The target is catabolite repression HPr from Eubacteriales: MISREMEIKIPSGLDPSTIALFIQIASQYDSSVYVEVKNKKVNAKSIMGMMTLGVPAGGKINVIAKGDDETKAIEHIGKYLNNDLAH

The starting binder is a nanobody (VHH): QVQLVESGGGVVQAGGSLRLSCAASGSLSGYNVLAWYRQAPGNVRRLVAAIITSRNSLNYEDSVRGRFTISRDNAENTVSLQMNSLKPEDTAIYYCNVTKVDLERFTISDSWGQGTQVTVSS

Predicted starting complex, target first:
Amino acid sequence: MISREMEIKIPSGLDPSTIALFIQIASQYDSSVYVEVKNKKVNAKSIMGMMTLGVPAGGKINVIAKGDDETKAIEHIGKYLNNDLAH
Amino acid sequence: QVQLVESGGGVVQAGGSLRLSCAASGSLSGYNVLAWYRQAPGNVRRLVAAIITSRNSLNYEDSVRGRFTISRDNAENTVSLQMNSLKPEDTAIYYCNVTKVDLERFTISDSWGQGTQVTVSS
């Protein structure tokens, strides 16, 4: 199980469209993936859960992955949130 | 839901280029993510490139960044992937995907094409 704090460097923060791609990225991995912010912990593969977070650009979230591919899941999500994949 | 048909795959030598095209049966307006995935033999399907339509933001897998370009044509209802400087490790079946988010039902729905084979020989 890996847990890592990440800053949202995507300029729009976690709006509906950026959440949609987040979920697609997380869903590529067999590991369970959760996002935790303040007192909320939601399934990263769930649109309903993810839409409750409302995290702006510069906000911080804790991402938790557990499974055989947990390291790859965390690395991919980290690059996305760091805006490393966008141009 | 729209139907998607990929074309433009084929066999090419390393260093070569291909342009993949994904034709949609209807309007792509209202879709949140337009994407290309690929699946190499014995592997799971992985994201290659995506357009986040609300912001027209482009996203690429690290191994293709600088070599591949995703684009869309709203008038033709197409999504394209220009693939330059191809390597043998780019060999895969390439799939087009479009994703719609329904905020009233809190659901995500996908449409997939049947795929087009890209083979890069050394």

Residues are numbered sequentially along each chain, without an antibody numbering scheme. All structures and binding outcomes here are computed predictions, and none is measured.

The site is largely helical. The nanobody's CDR1 and CDR2 loops meet target S17, T18 and L21, while CDR3 lies across target P16, I23, Q24, I47, M48 and M51. CDR2 and the adjoining framework also run alongside the target's tail, D84 to H87. Each round makes replacements in the parent sequence, the best design so far, and is compared with it.

## Round 1: L58F

Per the run, L58F appears neutral for predicted binding, so the parent sequence stays. In CDR2, L58 forms a backbone-to-backbone hydrogen bond with target H87. Phenylalanine only grazes target L85, A86 and H87, while binder Y37 gains a hydrogen bond to target Q24. The loss and gain may offset each other.

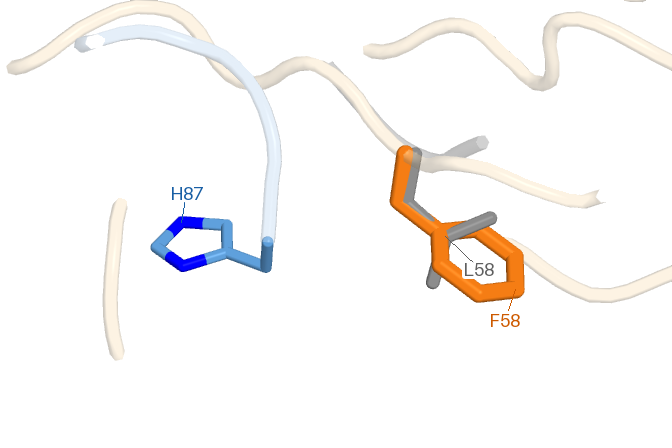
L58F beside target H87, with the old side chain in gray, the new one in orange and the target in blue. In every panel, a dashed line is a polar contact in that particular model; the text follows the consensus of the predictions, so the two can differ.

## Round 2: A50L

In our computational screen, A50L is predicted to weaken binding sharply and is set aside. A50, in CDR2, rests against target L21, and with leucine the model finds no reliable arrangement of the complex. A methyl group may be all that fits here, even against a hydrophobic partner.

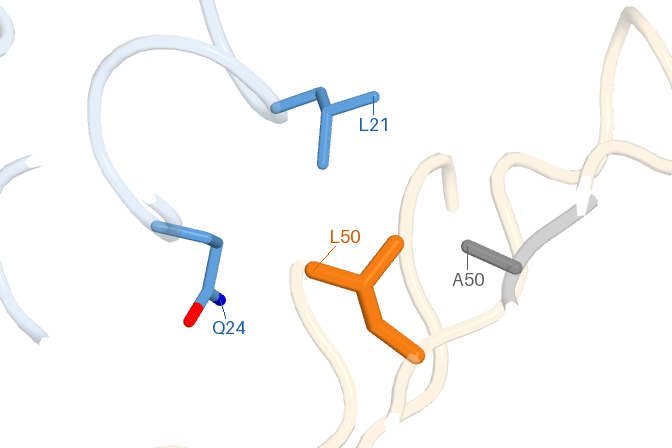
A50L with target L21 and Q24.

## Round 3: I52Y

With I52Y, predicted binding comes out far weaker than for the parent sequence, which stays. This CDR2 isoleucine fits against target S17, T18 and L21. The tyrosine variant cannot be placed with confidence, plausibly because a long, rigid ring is too much for a space that suits a compact branched chain.

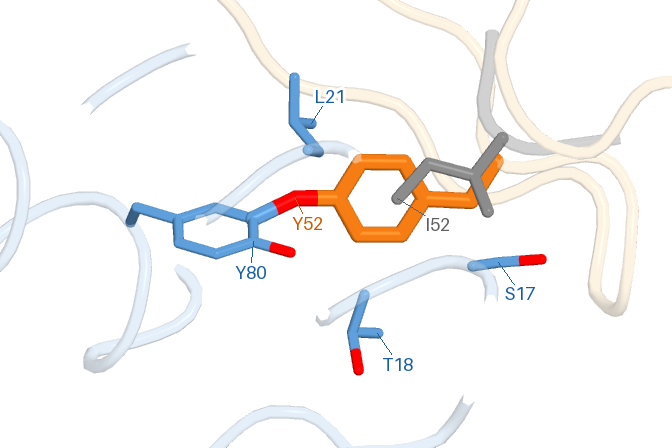
I52Y with target S17, T18, L21 and Y80.

## Round 4: G30S+F106L+I108L

The G30S+F106L+I108L variant is predicted to bind far better and becomes the parent sequence. Position 30, in CDR1, has no consistent target contact before or after. In CDR3, F106 lies against target M48, whereas L106 meets M51, which binder L103 releases. L108 keeps the isoleucine's contacts with target I23 and I47 and adds A20. Binder Y37 also gains a hydrogen bond to target Q24.

The leucines may fit this nonpolar patch more closely, but no single replacement can be given the credit.

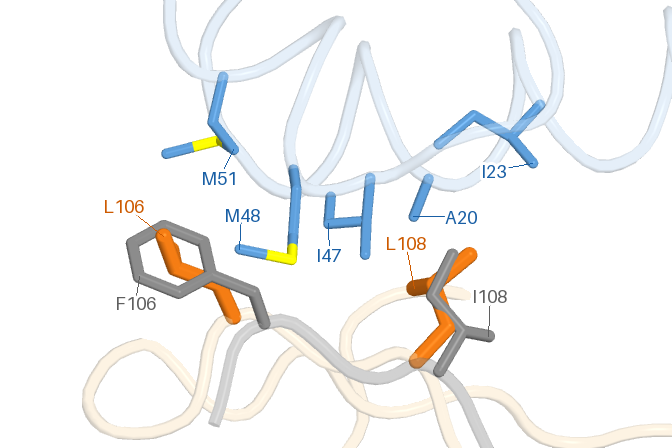
F106L and I108L with target A20, I23, I47, M48 and M51.

## Round 5: L58R+V101L+L103I

The model predicts that L58R+V101L+L103I greatly weakens the interface, so it is discarded. In the current parent sequence, L58 bonds to the backbone of target A86 and leans on H87, while V101 and L103 in CDR3 both touch target P16. The variant has no dependable docked structure. Either the new charge or the reshaped CDR3 side chains could be responsible.

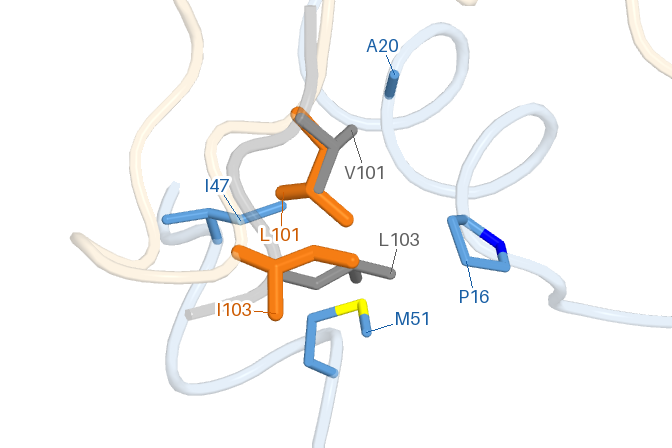
V101L and L103I with target P16, A20, I47 and M51.

## Round 6: R55Y

Per the run, R55Y appears to compromise predicted binding severely and is dropped. Arginine at this CDR2 position lies against the target loop at P11 and S12, and so does tyrosine. The contacts therefore do not explain the loss, though a stiff ring may be harder to accommodate than a flexible chain.

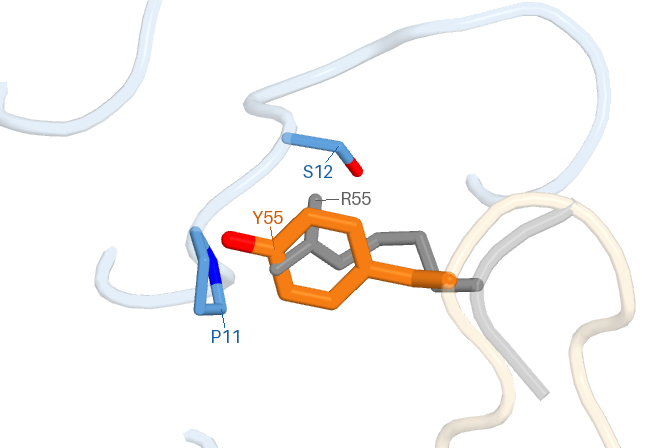
R55Y with target P11 and S12.

## Round 7: V33E+S54P+T107P

In our computational screen, V33E+S54P+T107P is predicted to weaken binding greatly, and the parent sequence stands. V33 in CDR1 contacts target A20 and L21, S54 in CDR2 hydrogen-bonds to target S17, and T107 in CDR3 brushes target I47. No trustworthy complex emerges for the variant. Glutamate brings a charge to a nonpolar surface and the prolines constrain their loops, so any of the three could be at fault.

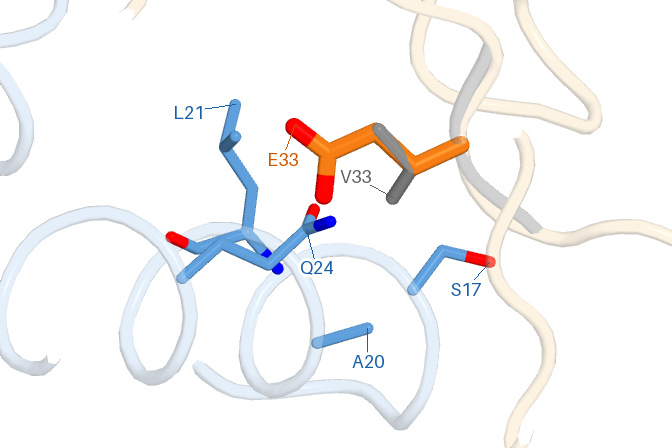
V33E, laid onto the earlier design's pose, with target S17, A20, L21 and Q24.

## Round 8: L108S

With L108S, predicted binding comes out far weaker, and leucine stays. L108 covers target A20, I23 and I47, but with serine the model cannot settle on a binding mode. A small polar side chain probably leaves this hydrophobic patch unfilled.

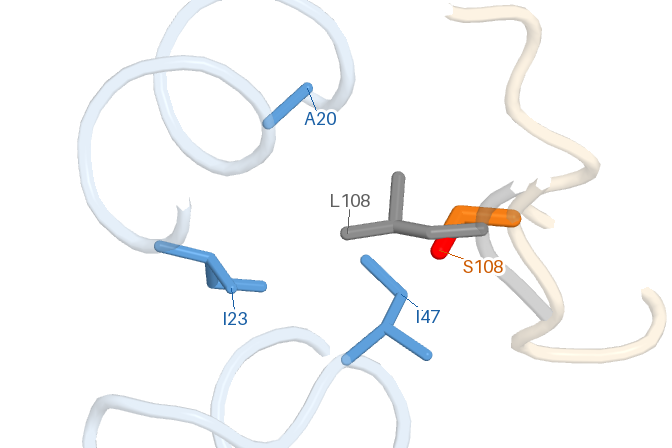
L108S, laid onto the earlier design's pose, with target A20, I23 and I47.

## Round 9: R55T

The R55T variant is predicted to bind better and is carried forward. Where arginine lies against target P11 and S12, threonine just skims S12. Nearby, binder I52 gains contact with target T18. Binder L58 trades its close contact with target H87 for a backbone hydrogen bond, and binder Y60 comes to rest against H87. Taken with R55Y, this suggests that a smaller residue at 55 lets its neighbours seat better.

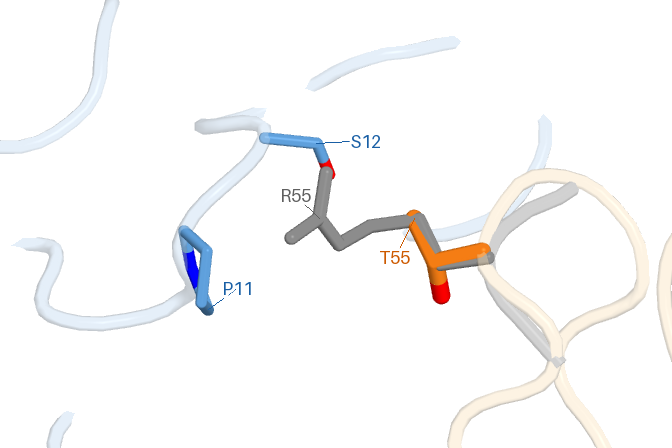
R55T with target P11 and S12.

## Round 10: N32K+L58I+T107I

The model predicts that N32K+L58I+T107I weakens the interface substantially, so it is set aside. N32, in CDR1, touches target S17 and hydrogen-bonds to it, while lysine keeps only the touch. I58 retains the backbone bond to target H87, and I107 stays at the fringe of target I47. Binder N59 gains target Y80, but binder Y37 loses its bond to target Q24. The lost hydrogen bonds may contribute, though this round cannot separate the replacements.

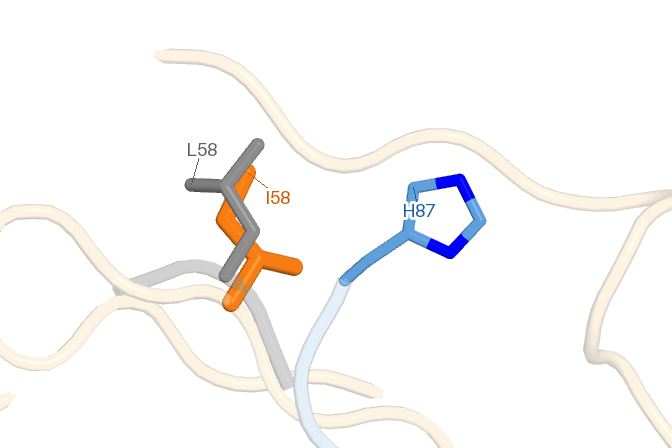
L58I with target H87.

## Round 11: N32K

Per the run, N32K alone appears to compromise predicted binding and is not kept. Lysine again touches target S17 without the asparagine's hydrogen bond, suggesting that this bond matters. The loss is smaller than in round 10, so L58I, T107I or both probably add a cost there.

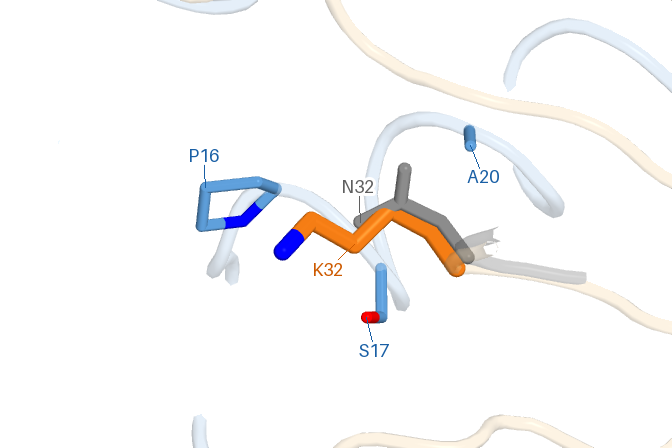
N32K with target P16, S17 and A20.

## Round 12: L106E

In our computational screen, L106E is predicted to weaken binding, and leucine is retained. L106 now spans target M48 and M51, whereas glutamate reaches only M48. Binder L103 also loses target P16, and framework R46 loses target Y29. Methionines offer a carboxylate little in return for shedding water, which may explain the preference for a nonpolar residue.

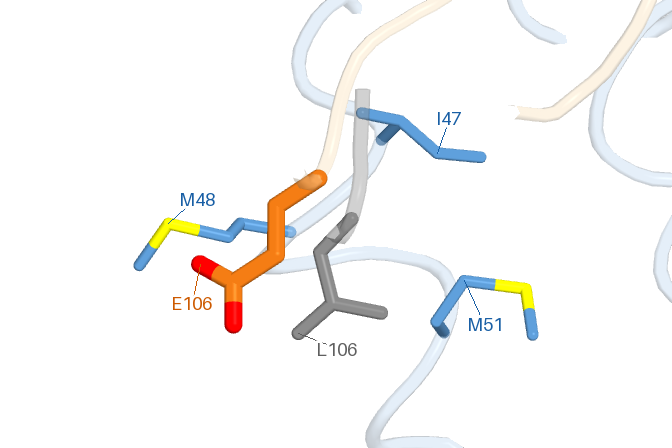
L106E with target I47, M48 and M51.

## Round 13: N59S

With N59S, predicted binding comes out weaker than for the parent sequence, which stays. N59, in CDR2, sits against target L21 and L85, while serine makes only glancing contact with these and Y80. Binder L58 gains a backbone bond to target A86, but binder Y37, R46 and L47 lose contacts with target Q24, Y29 and I25, respectively. Serine seems too short to fill the space.

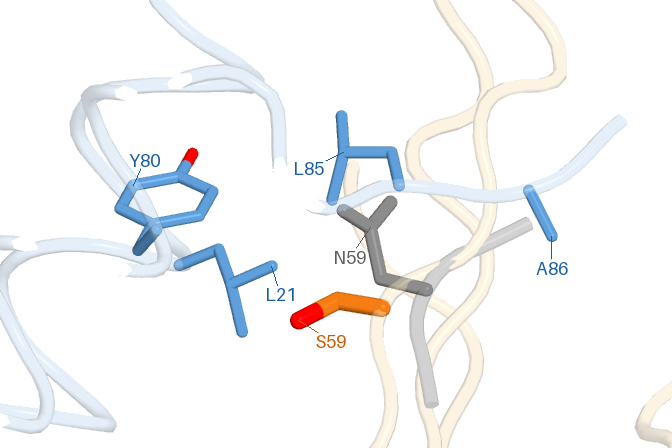
N59S with target L21, Y80, L85 and A86.

## Round 14: N59W+T99M+L108N

The N59W+T99M+L108N variant is predicted to bind worse and is dropped. W59 keeps target L21 and L85 and adds I25. In CDR3, M99 touches target A20 and Q24 but lacks the threonine's hydrogen bond to Q24. N108 holds target I47 while losing A20 and I23.

Elsewhere, binder V33, L47 and S57 gain contacts, while L58 loses its bond to target H87 and other framework contacts slip. The penalty is milder than for L108S, but the contribution of each replacement is unknown.

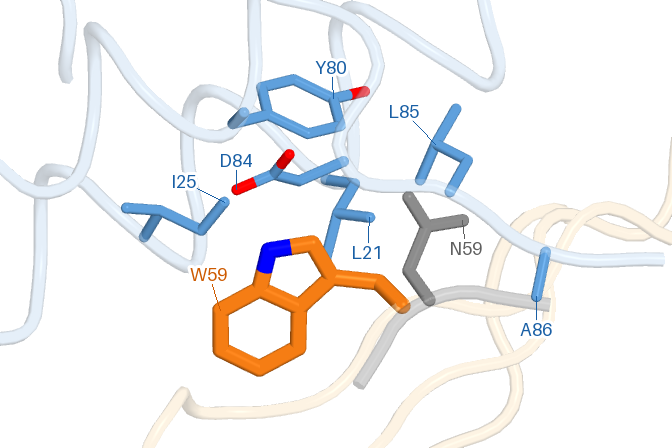
N59W with target L21, I25, Y80, D84, L85 and A86.

## Round 15: V101F+L103V+L108F

The model predicts that V101F+L103V+L108F severely weakens the interface, and the parent sequence stands. V101, L103 and L108 together cover target P16, A20, I23 and I47. The variant yields no credible placement, although all three positions remain hydrophobic. Shape probably matters too: the rings may crowd the patch, or the shorter valine may fall short of it.

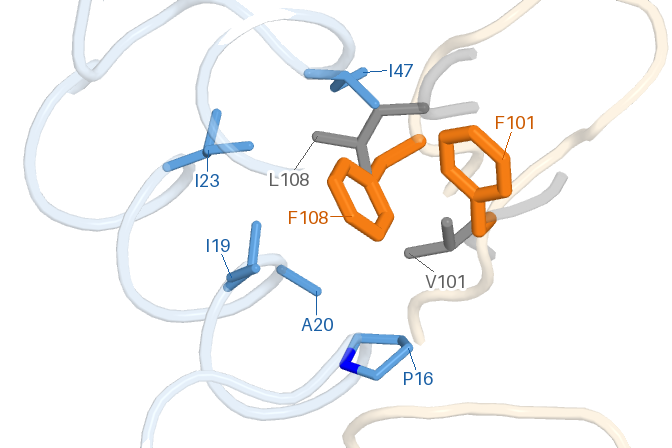
V101F and L108F with target P16, I19, A20, I23 and I47.

## Round 16: L108P

Per the run, L108P appears to compromise predicted binding heavily and is discarded. Proline keeps target I47 but loses A20 and I23. Binder N97 also loses its hydrogen bond to target Q24, T99 loses close contact with that residue, and R46 leaves target Y29. Proline has less reach than leucine and restricts the backbone, which may disturb the rest of CDR3.

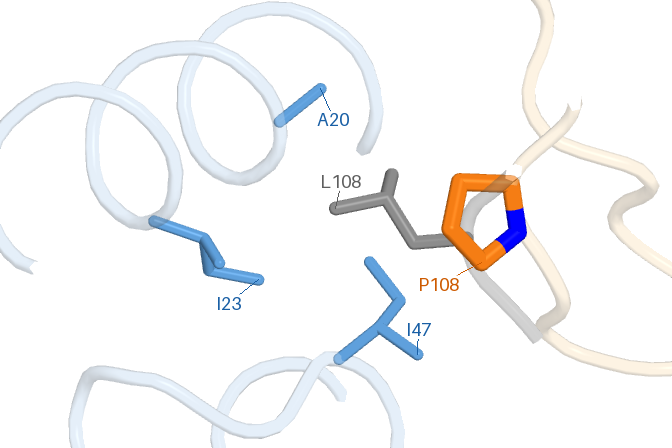
L108P with target A20, I23 and I47.

## Round 17: S54R

In our computational screen, S54R is predicted to strengthen binding, giving a new parent sequence. S54 by now hydrogen-bonds to target D15, and arginine turns this into a salt bridge. Binder L47 loses contact with target I25, and binder I52 with target S17, but the pairing of opposite charges seems to outweigh both losses.

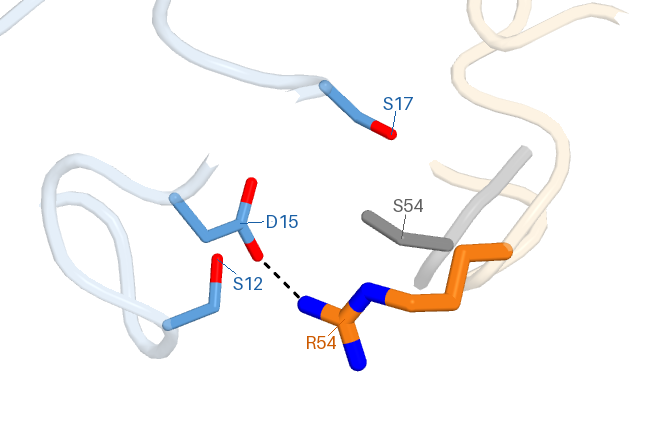
S54R with target S12, D15 and S17.

## Round 18: N32R

With N32R, predicted binding comes out about equal to that of the parent sequence, which is retained. Unlike lysine, arginine preserves the hydrogen bond to target S17, and it also reaches P16. Binder R65 gains contact with target L85, but R54 loses its salt bridge to target D15 and V101 loses target P16. These changes may cancel, and they suggest that positive charge at 32 is not in itself the difficulty with lysine.

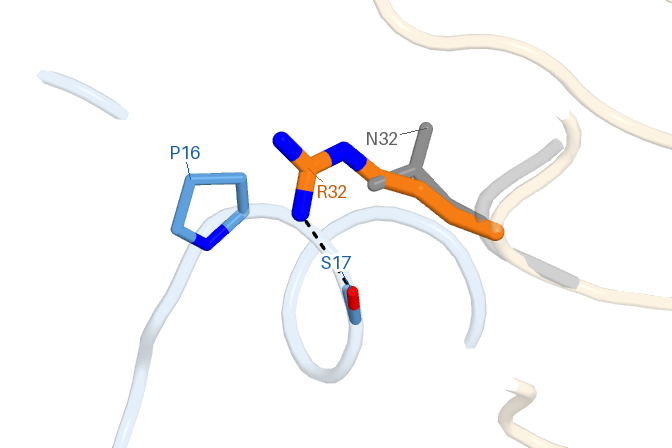
N32R with target P16 and S17.

## Round 19: V101I

The V101I variant is predicted to bind worse, so valine stays. Isoleucine keeps the contacts with target P16 and I47 and adds A20. The contacts do not account for the decline, although the extra carbon could strain an already close fit.

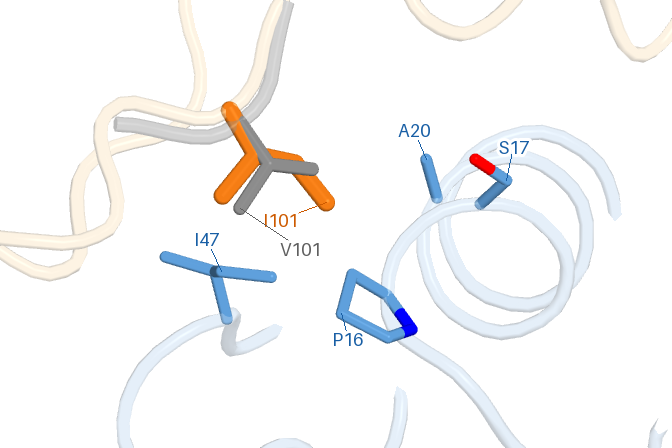
V101I with target P16, S17, A20 and I47.

## What the target wants

The best design overall comes from round 17 and carries G30S+S54R+R55T+F106L+I108L. It is predicted to bind far better than the starting nanobody, with a confidently modelled interface.

Its sequence is: QVQLVESGGGVVQAGGSLRLSCAASGSLSSYNVLAWYRQAPGNVRRLVAAIITRTNSLNYEDSVRGRFTISRDNAENTVSLQMNSLKPEDTAIYYCNVTKVDLERLTLSDSWGQGTQVTVSS

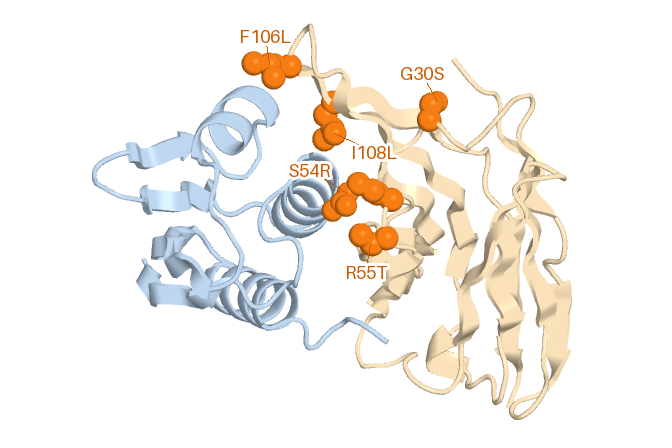
The final complex, with the target in pale blue, the binder in pale orange and side chains that differ from the start as orange spheres.

The predictions favor medium-sized aliphatic side chains in CDR3: L108 over target A20, I23 and I47, L106 against M48 and M51, and V101 and L103 at P16. Around target L21, they favor keeping the binder's compact A50 and I52, along with N59. Binder V33 contacts the same leucine.

At the polar edge, they favor arginine at 54 to pair with target D15, a small threonine at 55, and a residue at 32 that can hydrogen-bond to target S17. The final model also retains hydrogen bonds from binder N97 and T99 to target Q24, from R46 and L47 to Q28, and from L58, Y60 and R65 to the tail's backbone, plus a salt bridge from binder D62 to target K79. Most of these positions are never varied alone, so their importance is less certain.

The predictions argue against extra bulk at 50, 52 or 101, tyrosine at 55, lysine at 32, serine at 59, an acid at 106, and serine or proline at 108. On this target, they favor a close fit and well-placed polar partners over simply adding hydrophobic surface.